# Designing a minibinder against a bacterial SON protein

The target is a bacterial SON protein, possibly a single domain of it. Its binding site combines a short helix, the face of several strands and the neighboring loops.

Target sequence: MLYTQAKAYLVGKLKEAGLKTKPYTTMKSLSRSMESHVGAVLPGTEMIARNGSKTIYQDQEGAQHKRRKLFDRNVTFQVVLGEYTDDKVEAMLEKFLAALDQGIEVDGNFVPLAAESVEWSTEEDHPLKAEVAVTVNITFRGGVYRDIGLHRARDYRLEDIGKNNGKEPANGN

The binder is a 64-residue helical minibinder that meets this site with helices 2 and 3.

Starting design: MMTAEEYREEAEELARKFKSGELTKEEIGEVFASRMNEINASGDKKLFTTYIFFMFKAKRKMKQ

Modelled complex:
Amino acid sequence: MLYTQAKAYLVGKLKEAGLKTKPYTTMKSLSRSMESHVGAVLPGTEMIARNGSKTIYQDQEGAQHKRRKLFDRNVTFQVVLGEYTDDKVEAMLEKFLAALDQGIEVDGNFVPLAAESVEWSTEEDHPLKAEVAVTVNITFRGGVYRDIGLHRARDYRLEDIGKNNGKEPANGN
Amino acid sequence: MMTAEEYREEAEELARKFKSGELTKEEIGEVFASRMNEINASGDKKLFTTYIFFMFKAKRKMKQ
């Protein structure tokens, strides 16, 4: 469950970076808050593209599976940091970025993550230093898979048994 | 979609209407959520961040 696990991961990383309050995870909850020194992990865009690659993974019981990646699924989050000063926002931003791993394990697959961009709210409009907001756009490069199971197709061909009338071209004399 | 200046003016007006008693916290929150969703859908990441800043600033004024 890529979206859910990625969201929980980012919430945890905000806490590791020193966020004192529980991050908001929906635009509605953030909008209803009266606080401005907060963090959030908000939905971004998703991109779905068809893919035909195959992978092998090992389940929790140790059995190996073949799986087909049917789609690339890139899930983006907008991580919001609100602070009173540029210095505080930057310090938390650097701690957050430093806490990020190269990816996370989701359902047996390694899903790379990347911080794609950082947007600052204060650089052009502010003589006043009352509030600062930064958003970090983070993409998880995952997939949608279909297991093809542990099945070993045992090819059993009745036509081959009836080769007397199998109609294969005779070769040789 | 509104310009950044129009978004800023709206957020400031929401704060004034809250302090005057014309709008409730809940009504203002619905406007904030609607605008964040609308800007997010546009893909304009800079405007999204800028709007969040306007919203935070408005909330601070509502508490004064």

All structures and changes in binding described here come from computation, not from measurement. Each trial modifies the best design so far and is compared with it.

## Trial 1: M36S

M36S ranks far worse than the starting design. On helix 2, the binder's Met36 lies against target Met27 and Ser31, whereas serine reaches only Met27. A short polar side chain probably leaves this hydrophobic space underfilled, and methionine stays.

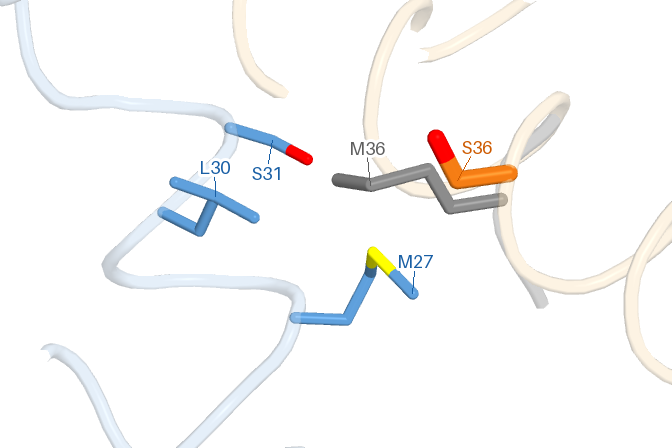
M36S near target Met27, Leu30 and Ser31, with the old side chain in gray, the new one in orange and target residues in blue. In every panel, a dashed line is a polar contact in that particular model; only those that persist from model to model count as bonds in the text.

## Trial 2: E26D, K61I and K63R

Together, E26D, K61I and K63R improve predicted binding, and all three are carried forward. The binder's Lys63 touches target Met34 and pairs with Glu35. Arginine instead hydrogen-bonds to the target's Met34 backbone and Ser36, and forms a salt bridge with Glu131. Binder Asp26 only grazes target Arg32, and position 61 has no lasting contact before or after. Arginine's ability to donate several hydrogen bonds is a plausible explanation, but its effect is not isolated.

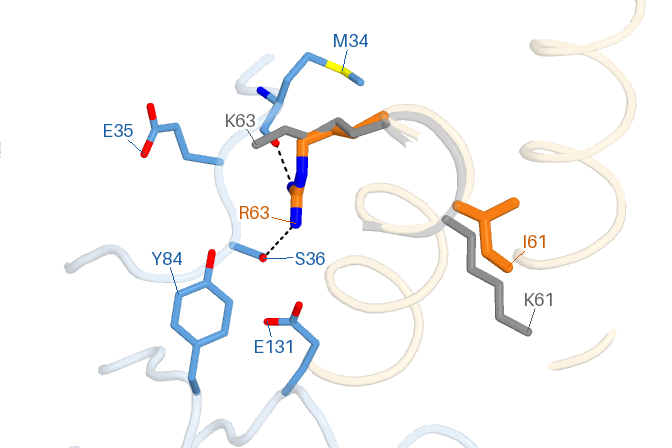
K63R and K61I, with target Met34, Glu35, Ser36, Tyr84 and Glu131.

## Trial 3: K45L, F53I and K57F

The combination of K45L, F53I and K57F scores below the best design so far and is dropped. Binder Leu45 adds a contact with target Gln78. Binder Ile53 trades target Glu123 and His126 for Val132 and Ala133, while binder Phe57 trades target Glu131 for Pro127. The binder's Asn40 and Phe48 both lose target Gln78. Extra hydrocarbon may suit this largely polar region poorly, though no one substitution can be blamed.

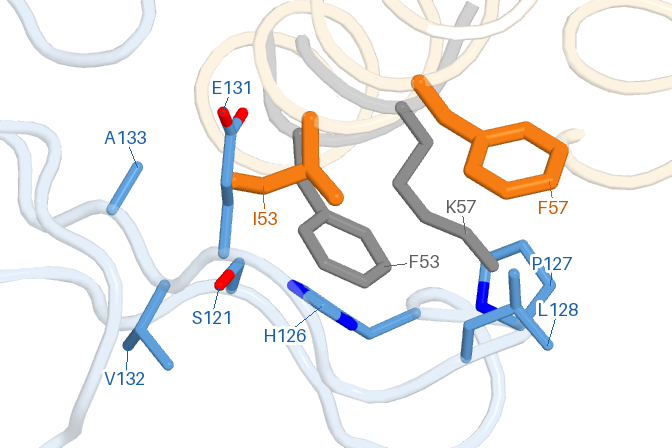
F53I and K57F beside target Ser121, His126, Pro127, Leu128 and Glu131.

## Trial 4: E30D

E30D leaves predicted binding essentially unchanged. Either acid at binder position 30 forms a salt bridge with target Arg32, suggesting that this pairing tolerates a shorter side chain. Glutamate is retained.

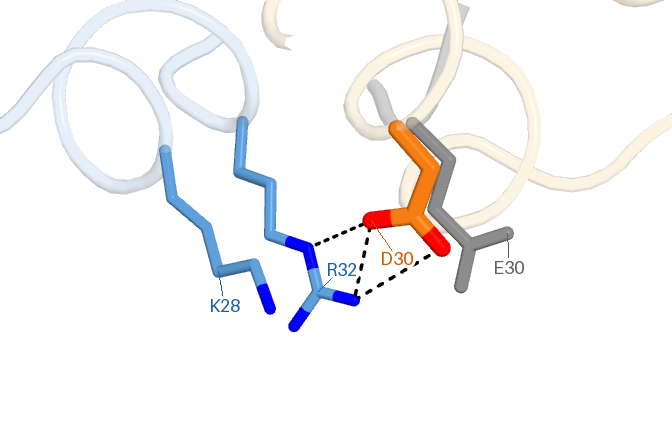
E30D with target Lys28 and Arg32.

## Trial 5: N40F and F56E

The calculation disfavors N40F with F56E, and neither is kept. Binder Asn40 hydrogen-bonds to target Gln78 and the Pro43 backbone; phenylalanine rests against target Met27, Gly44 and Gln78 but cannot make those bonds. Binder Phe56 covers target Ser36, Val38, Glu131 and Ala133, of which glutamate keeps only Val38. Both the lost bonds and a charge placed against valine could contribute.

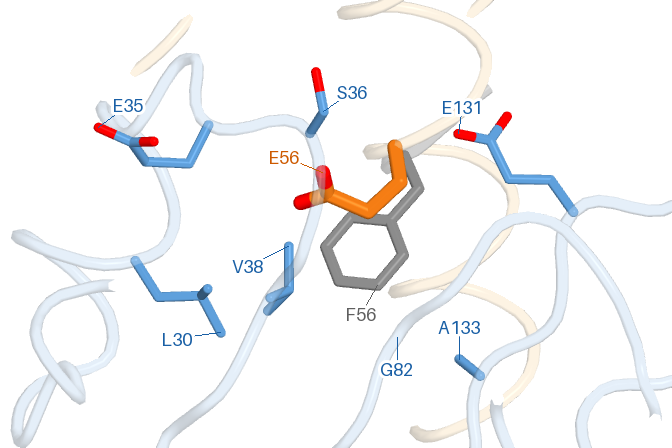
F56E among target Ser36, Val38, Gly82, Glu131 and Ala133.

## Trial 6: K25L

K25L ranks better and joins the best design so far. Both side chains sit against target Met34, but leucine offers a nonpolar surface without a charge, which probably suits methionine better. Nearby, binder Asp26 gains a backbone hydrogen bond with target Arg32. Farther away, binder Lys57 leaves target Leu128 and pairs with Glu123, so the benefit may not be purely local.

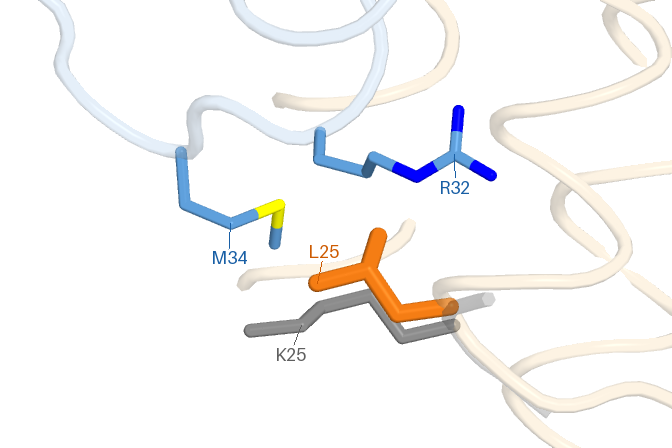
K25L next to target Arg32 and Met34.

## Trial 7: G29K

With G29K, predicted binding is reduced. Binder Gly29 makes backbone hydrogen bonds with target Ser31 and Arg32. Lysine preserves the first but brings its positive charge close to Arg32, and binder Asp26 loses its salt bridge and hydrogen bond to that arginine. Repulsion and crowding are likely causes, and glycine remains.

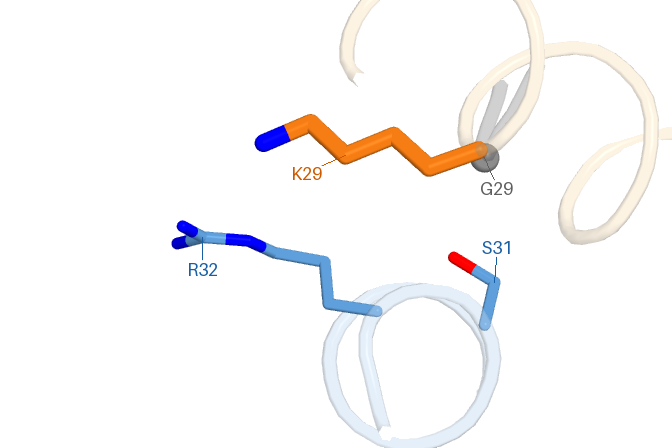
G29K facing target Ser31 and Arg32.

## Trial 8: A33Y, N40W and K46H

A33Y, N40W and K46H together score far below the best design so far and are discarded. Binder Tyr33 extends beyond target Met27 to Lys28, and binder His46 gains a hydrogen bond to the backbone of target Trp120. Binder Trp40, like phenylalanine earlier, gives up the bonds to target Pro43 and Gln78. This hints that position 40 needs asparagine's compact amide, although neither aromatic is tested alone.

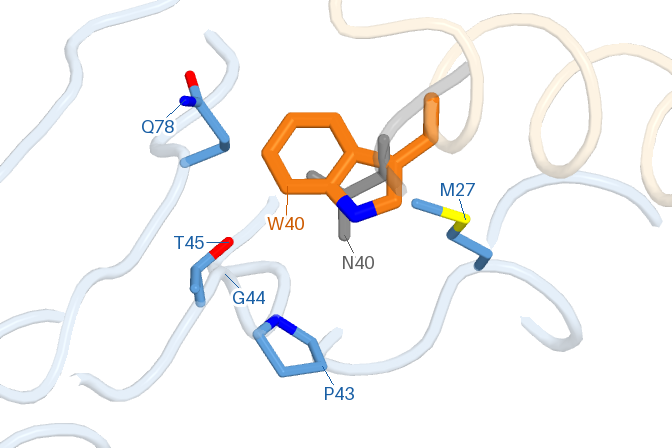
N40W near target Met27, Pro43, Gly44 and Gln78.

## Trial 9: M55V

M55V ranks worse, so methionine is kept. Binder Met55 reaches target Leu30, while valine makes no persistent contact with the target. Valine seems too short to span the gap, and its branching near the backbone is also less suited to a helix.

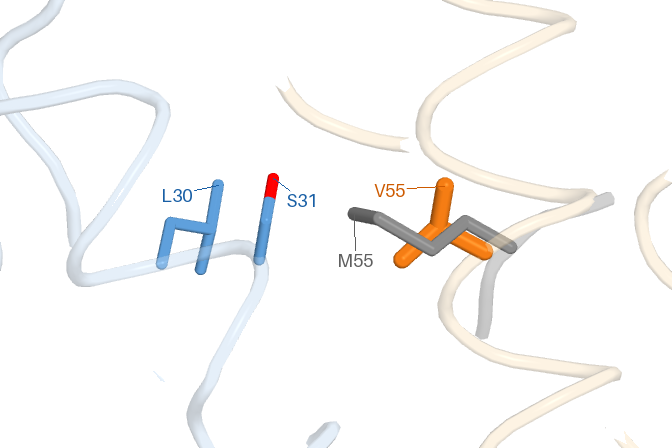
M55V opposite target Leu30 and Ser31.

## Trial 10: D26A, K45R and F56I

D26A, K45R and F56I are strongly disfavored as a set and are not adopted. Alanine removes binder Asp26's salt bridge to target Arg32, and the backbone hydrogen bond disappears too. Binder Ile56 keeps target Val38 and picks up Glu131, but loses Gly82 and Ala133. Binder Arg45 adds hydrogen bonds to target Gln78, Ser117 and Thr135, which shows that new bonds in one place do not ensure a better ranking overall.

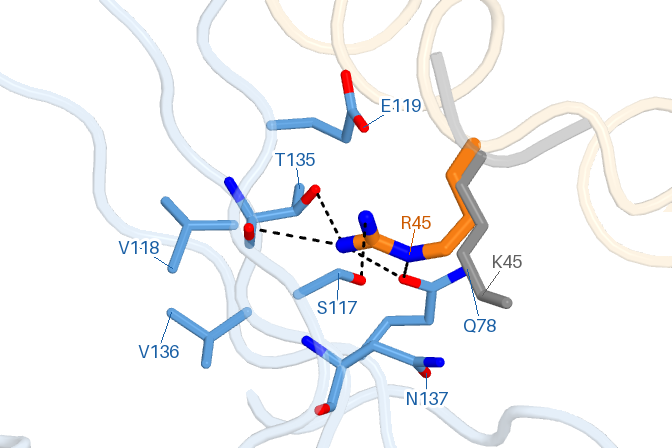
K45R with target Gln78, Ser117, Glu119, Thr135 and Asn137.

## Trial 11: A11S and K59H

A11S with K59H scores above the best design so far, and both are carried forward. Binder Lys59 hydrogen-bonds to the backbone of target Leu30, Ser31 and Ser33. Histidine bonds to the backbone of target Ser31 and Glu35 while lying against Ser31 and Met34. Its compact ring may fit better where the target's helix gives way to a loop. Binder position 11 has no stable target contact with either residue, but an indirect contribution is possible.

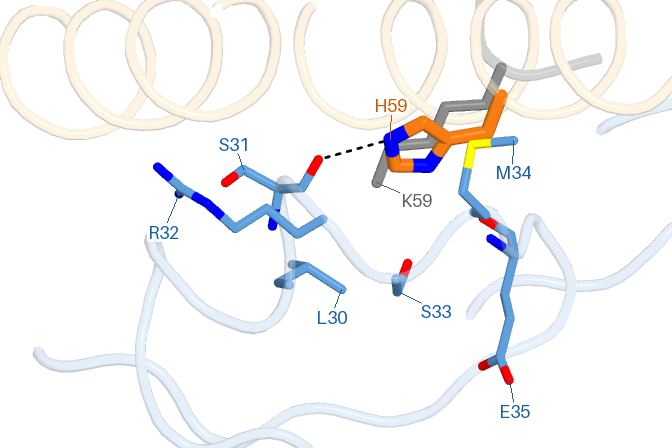
K59H along the target segment from Leu30 to Glu35.

## Trial 12: M36W

M36W reduces predicted binding and is set aside. Tryptophan keeps methionine's contact with target Met27 but leaves Ser31 for Leu42 and Pro43. The binder's Asn37 and Asn40 lose target Met27, and Asn40 also loses its bond to target Gln78. The large ring appears to displace its neighbors. Taken with M36S, this suggests a space sized for methionine.

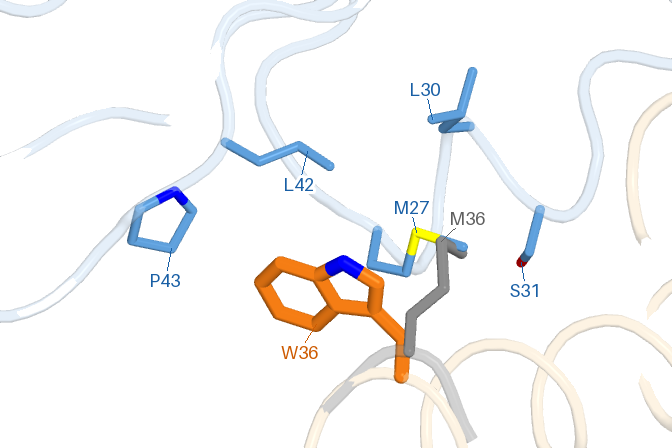
M36W among target Met27, Leu30, Ser31, Leu42 and Pro43.

## Trial 13: F18Y, M36W and K45F

The design carrying F18Y, M36W and K45F ranks far worse and is dropped. Binder Tyr18 touches target Met34 as phenylalanine does, and binder Phe45 adds target Gln78 to the existing Glu119 and Asn137 contacts. Binder Trp36 again reaches target Leu42 and Pro43, while the binder's Asn37, Asn40 and Phe48 all lose target Met27. Disturbed packing around that methionine is a plausible cause.

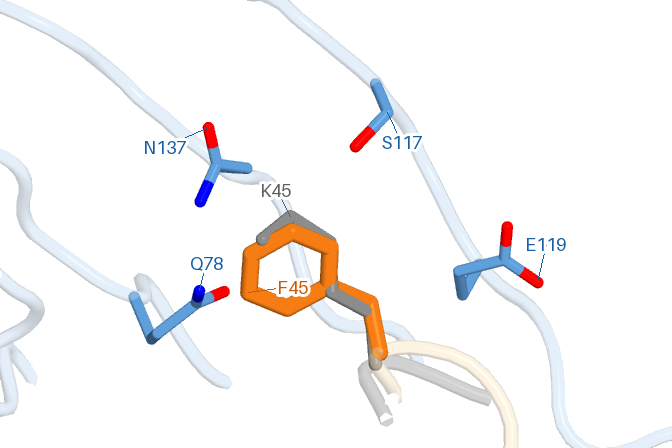
K45F beside target Gln78, Ser117, Glu119 and Asn137.

## Trial 14: M36W and K45F

M36W plus K45F greatly reduces predicted binding, and neither is kept. The same contacts with target Met27 vanish, so the decline does not require F18Y. Binder Phe45 touches target Gln78 and Asn137 but loses Glu119. Since the pair fares worse than M36W alone, K45F appears to add a cost in this setting, perhaps by removing a positive charge near that glutamate.

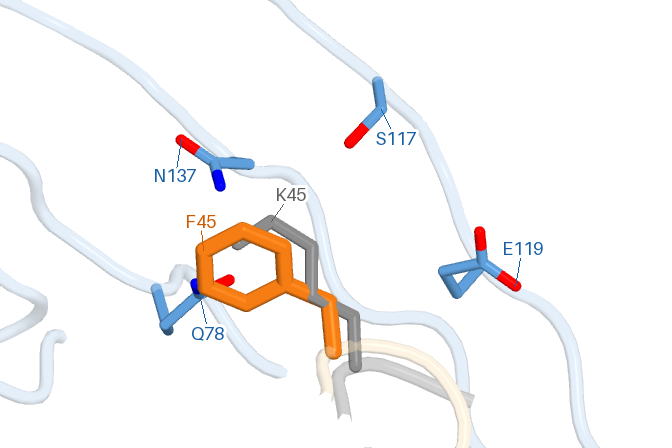
K45F with target Gln78, Ser117, Glu119 and Asn137.

## Trial 15: K45F and F53Y

K45F with F53Y ranks about level with the best design so far, which stays in place. Binder Tyr53 retains the ring's contacts with target Ser121, Glu123 and Glu131, adds Thr122 and hydrogen-bonds to Glu123. Binder Phe45 again reaches target Gln78. Both substitutions may be neutral here, or a gain from one may offset a loss from the other.

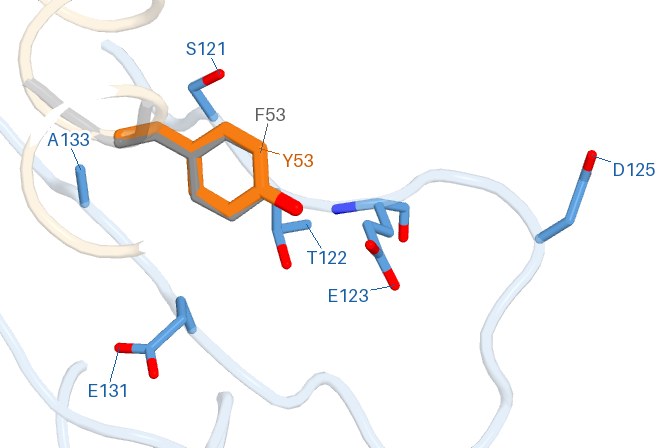
F53Y near target Ser121, Thr122, Glu123 and Glu131.

## Trial 16: G29A, K45F and R60E

Predicted binding is about the same with G29A, K45F and R60E, and none is adopted. Binder Ala29 exchanges glycine's hydrogen bond for packing against target Lys28, Ser31 and Arg32, and binder Phe45 swaps target Glu119 for Gln78. Replacing binder Arg60 removes a salt bridge to target Glu131, but the glutamate hydrogen-bonds to target Tyr84. These exchanges may roughly cancel.

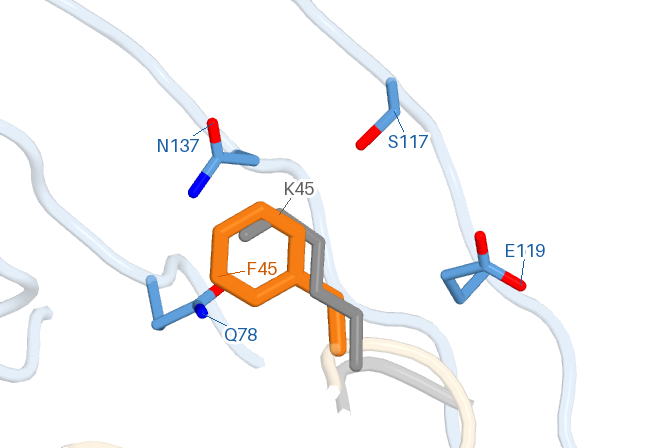
K45F facing target Gln78, Ser117, Glu119 and Asn137.

## The resulting design

The overall best is the design from trial 11. It carries A11S, K25L, E26D, K59H, K61I and K63R, ranks far better than the start, and has a confidently predicted interface.

Final design: MMTAEEYREESEELARKFKSGELTLDEIGEVFASRMNEINASGDKKLFTTYIFFMFKAHRIMRQ

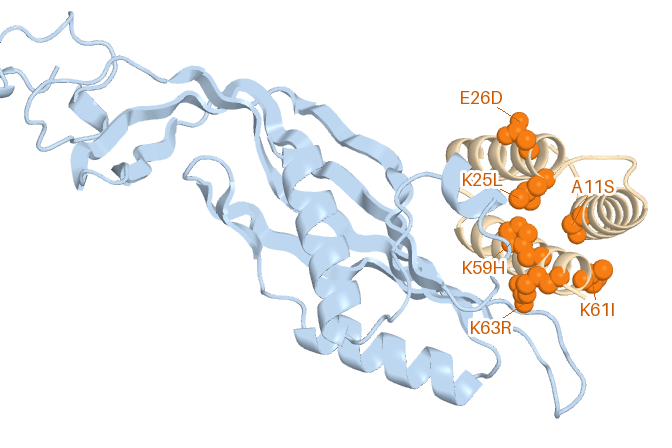
The whole final complex, with the target in pale blue, the binder in pale orange and side chains that differ from the start as orange spheres.

## What this target wants from a binder

The predictions favor a closely fitted hydrophobic center. Binder Met36 and Met55 cover target Met27, Leu30 and Ser31, while binder Phe48, Ile52 and Phe56 cover the target's strands around Leu42, Val80 and Val38. Serine or tryptophan at position 36 and valine at 55 are each disfavored, as are both combinations that replace Phe56.

Around this center, the predictions favor leucine at binder position 25 against target Met34, acids at 26 and 30 facing target Arg32, and a small residue at 29, where lysine is best avoided. The favored design also has hydrogen-bonding side chains in the binder's Asn40, Thr49, His59 and Arg63, though Thr49 is untested and the others change only in combinations. No design with added aromatic bulk at binder position 36, 40 or 45 ranks better, so the predictions favor matching each site's size and polarity over simply enlarging side chains.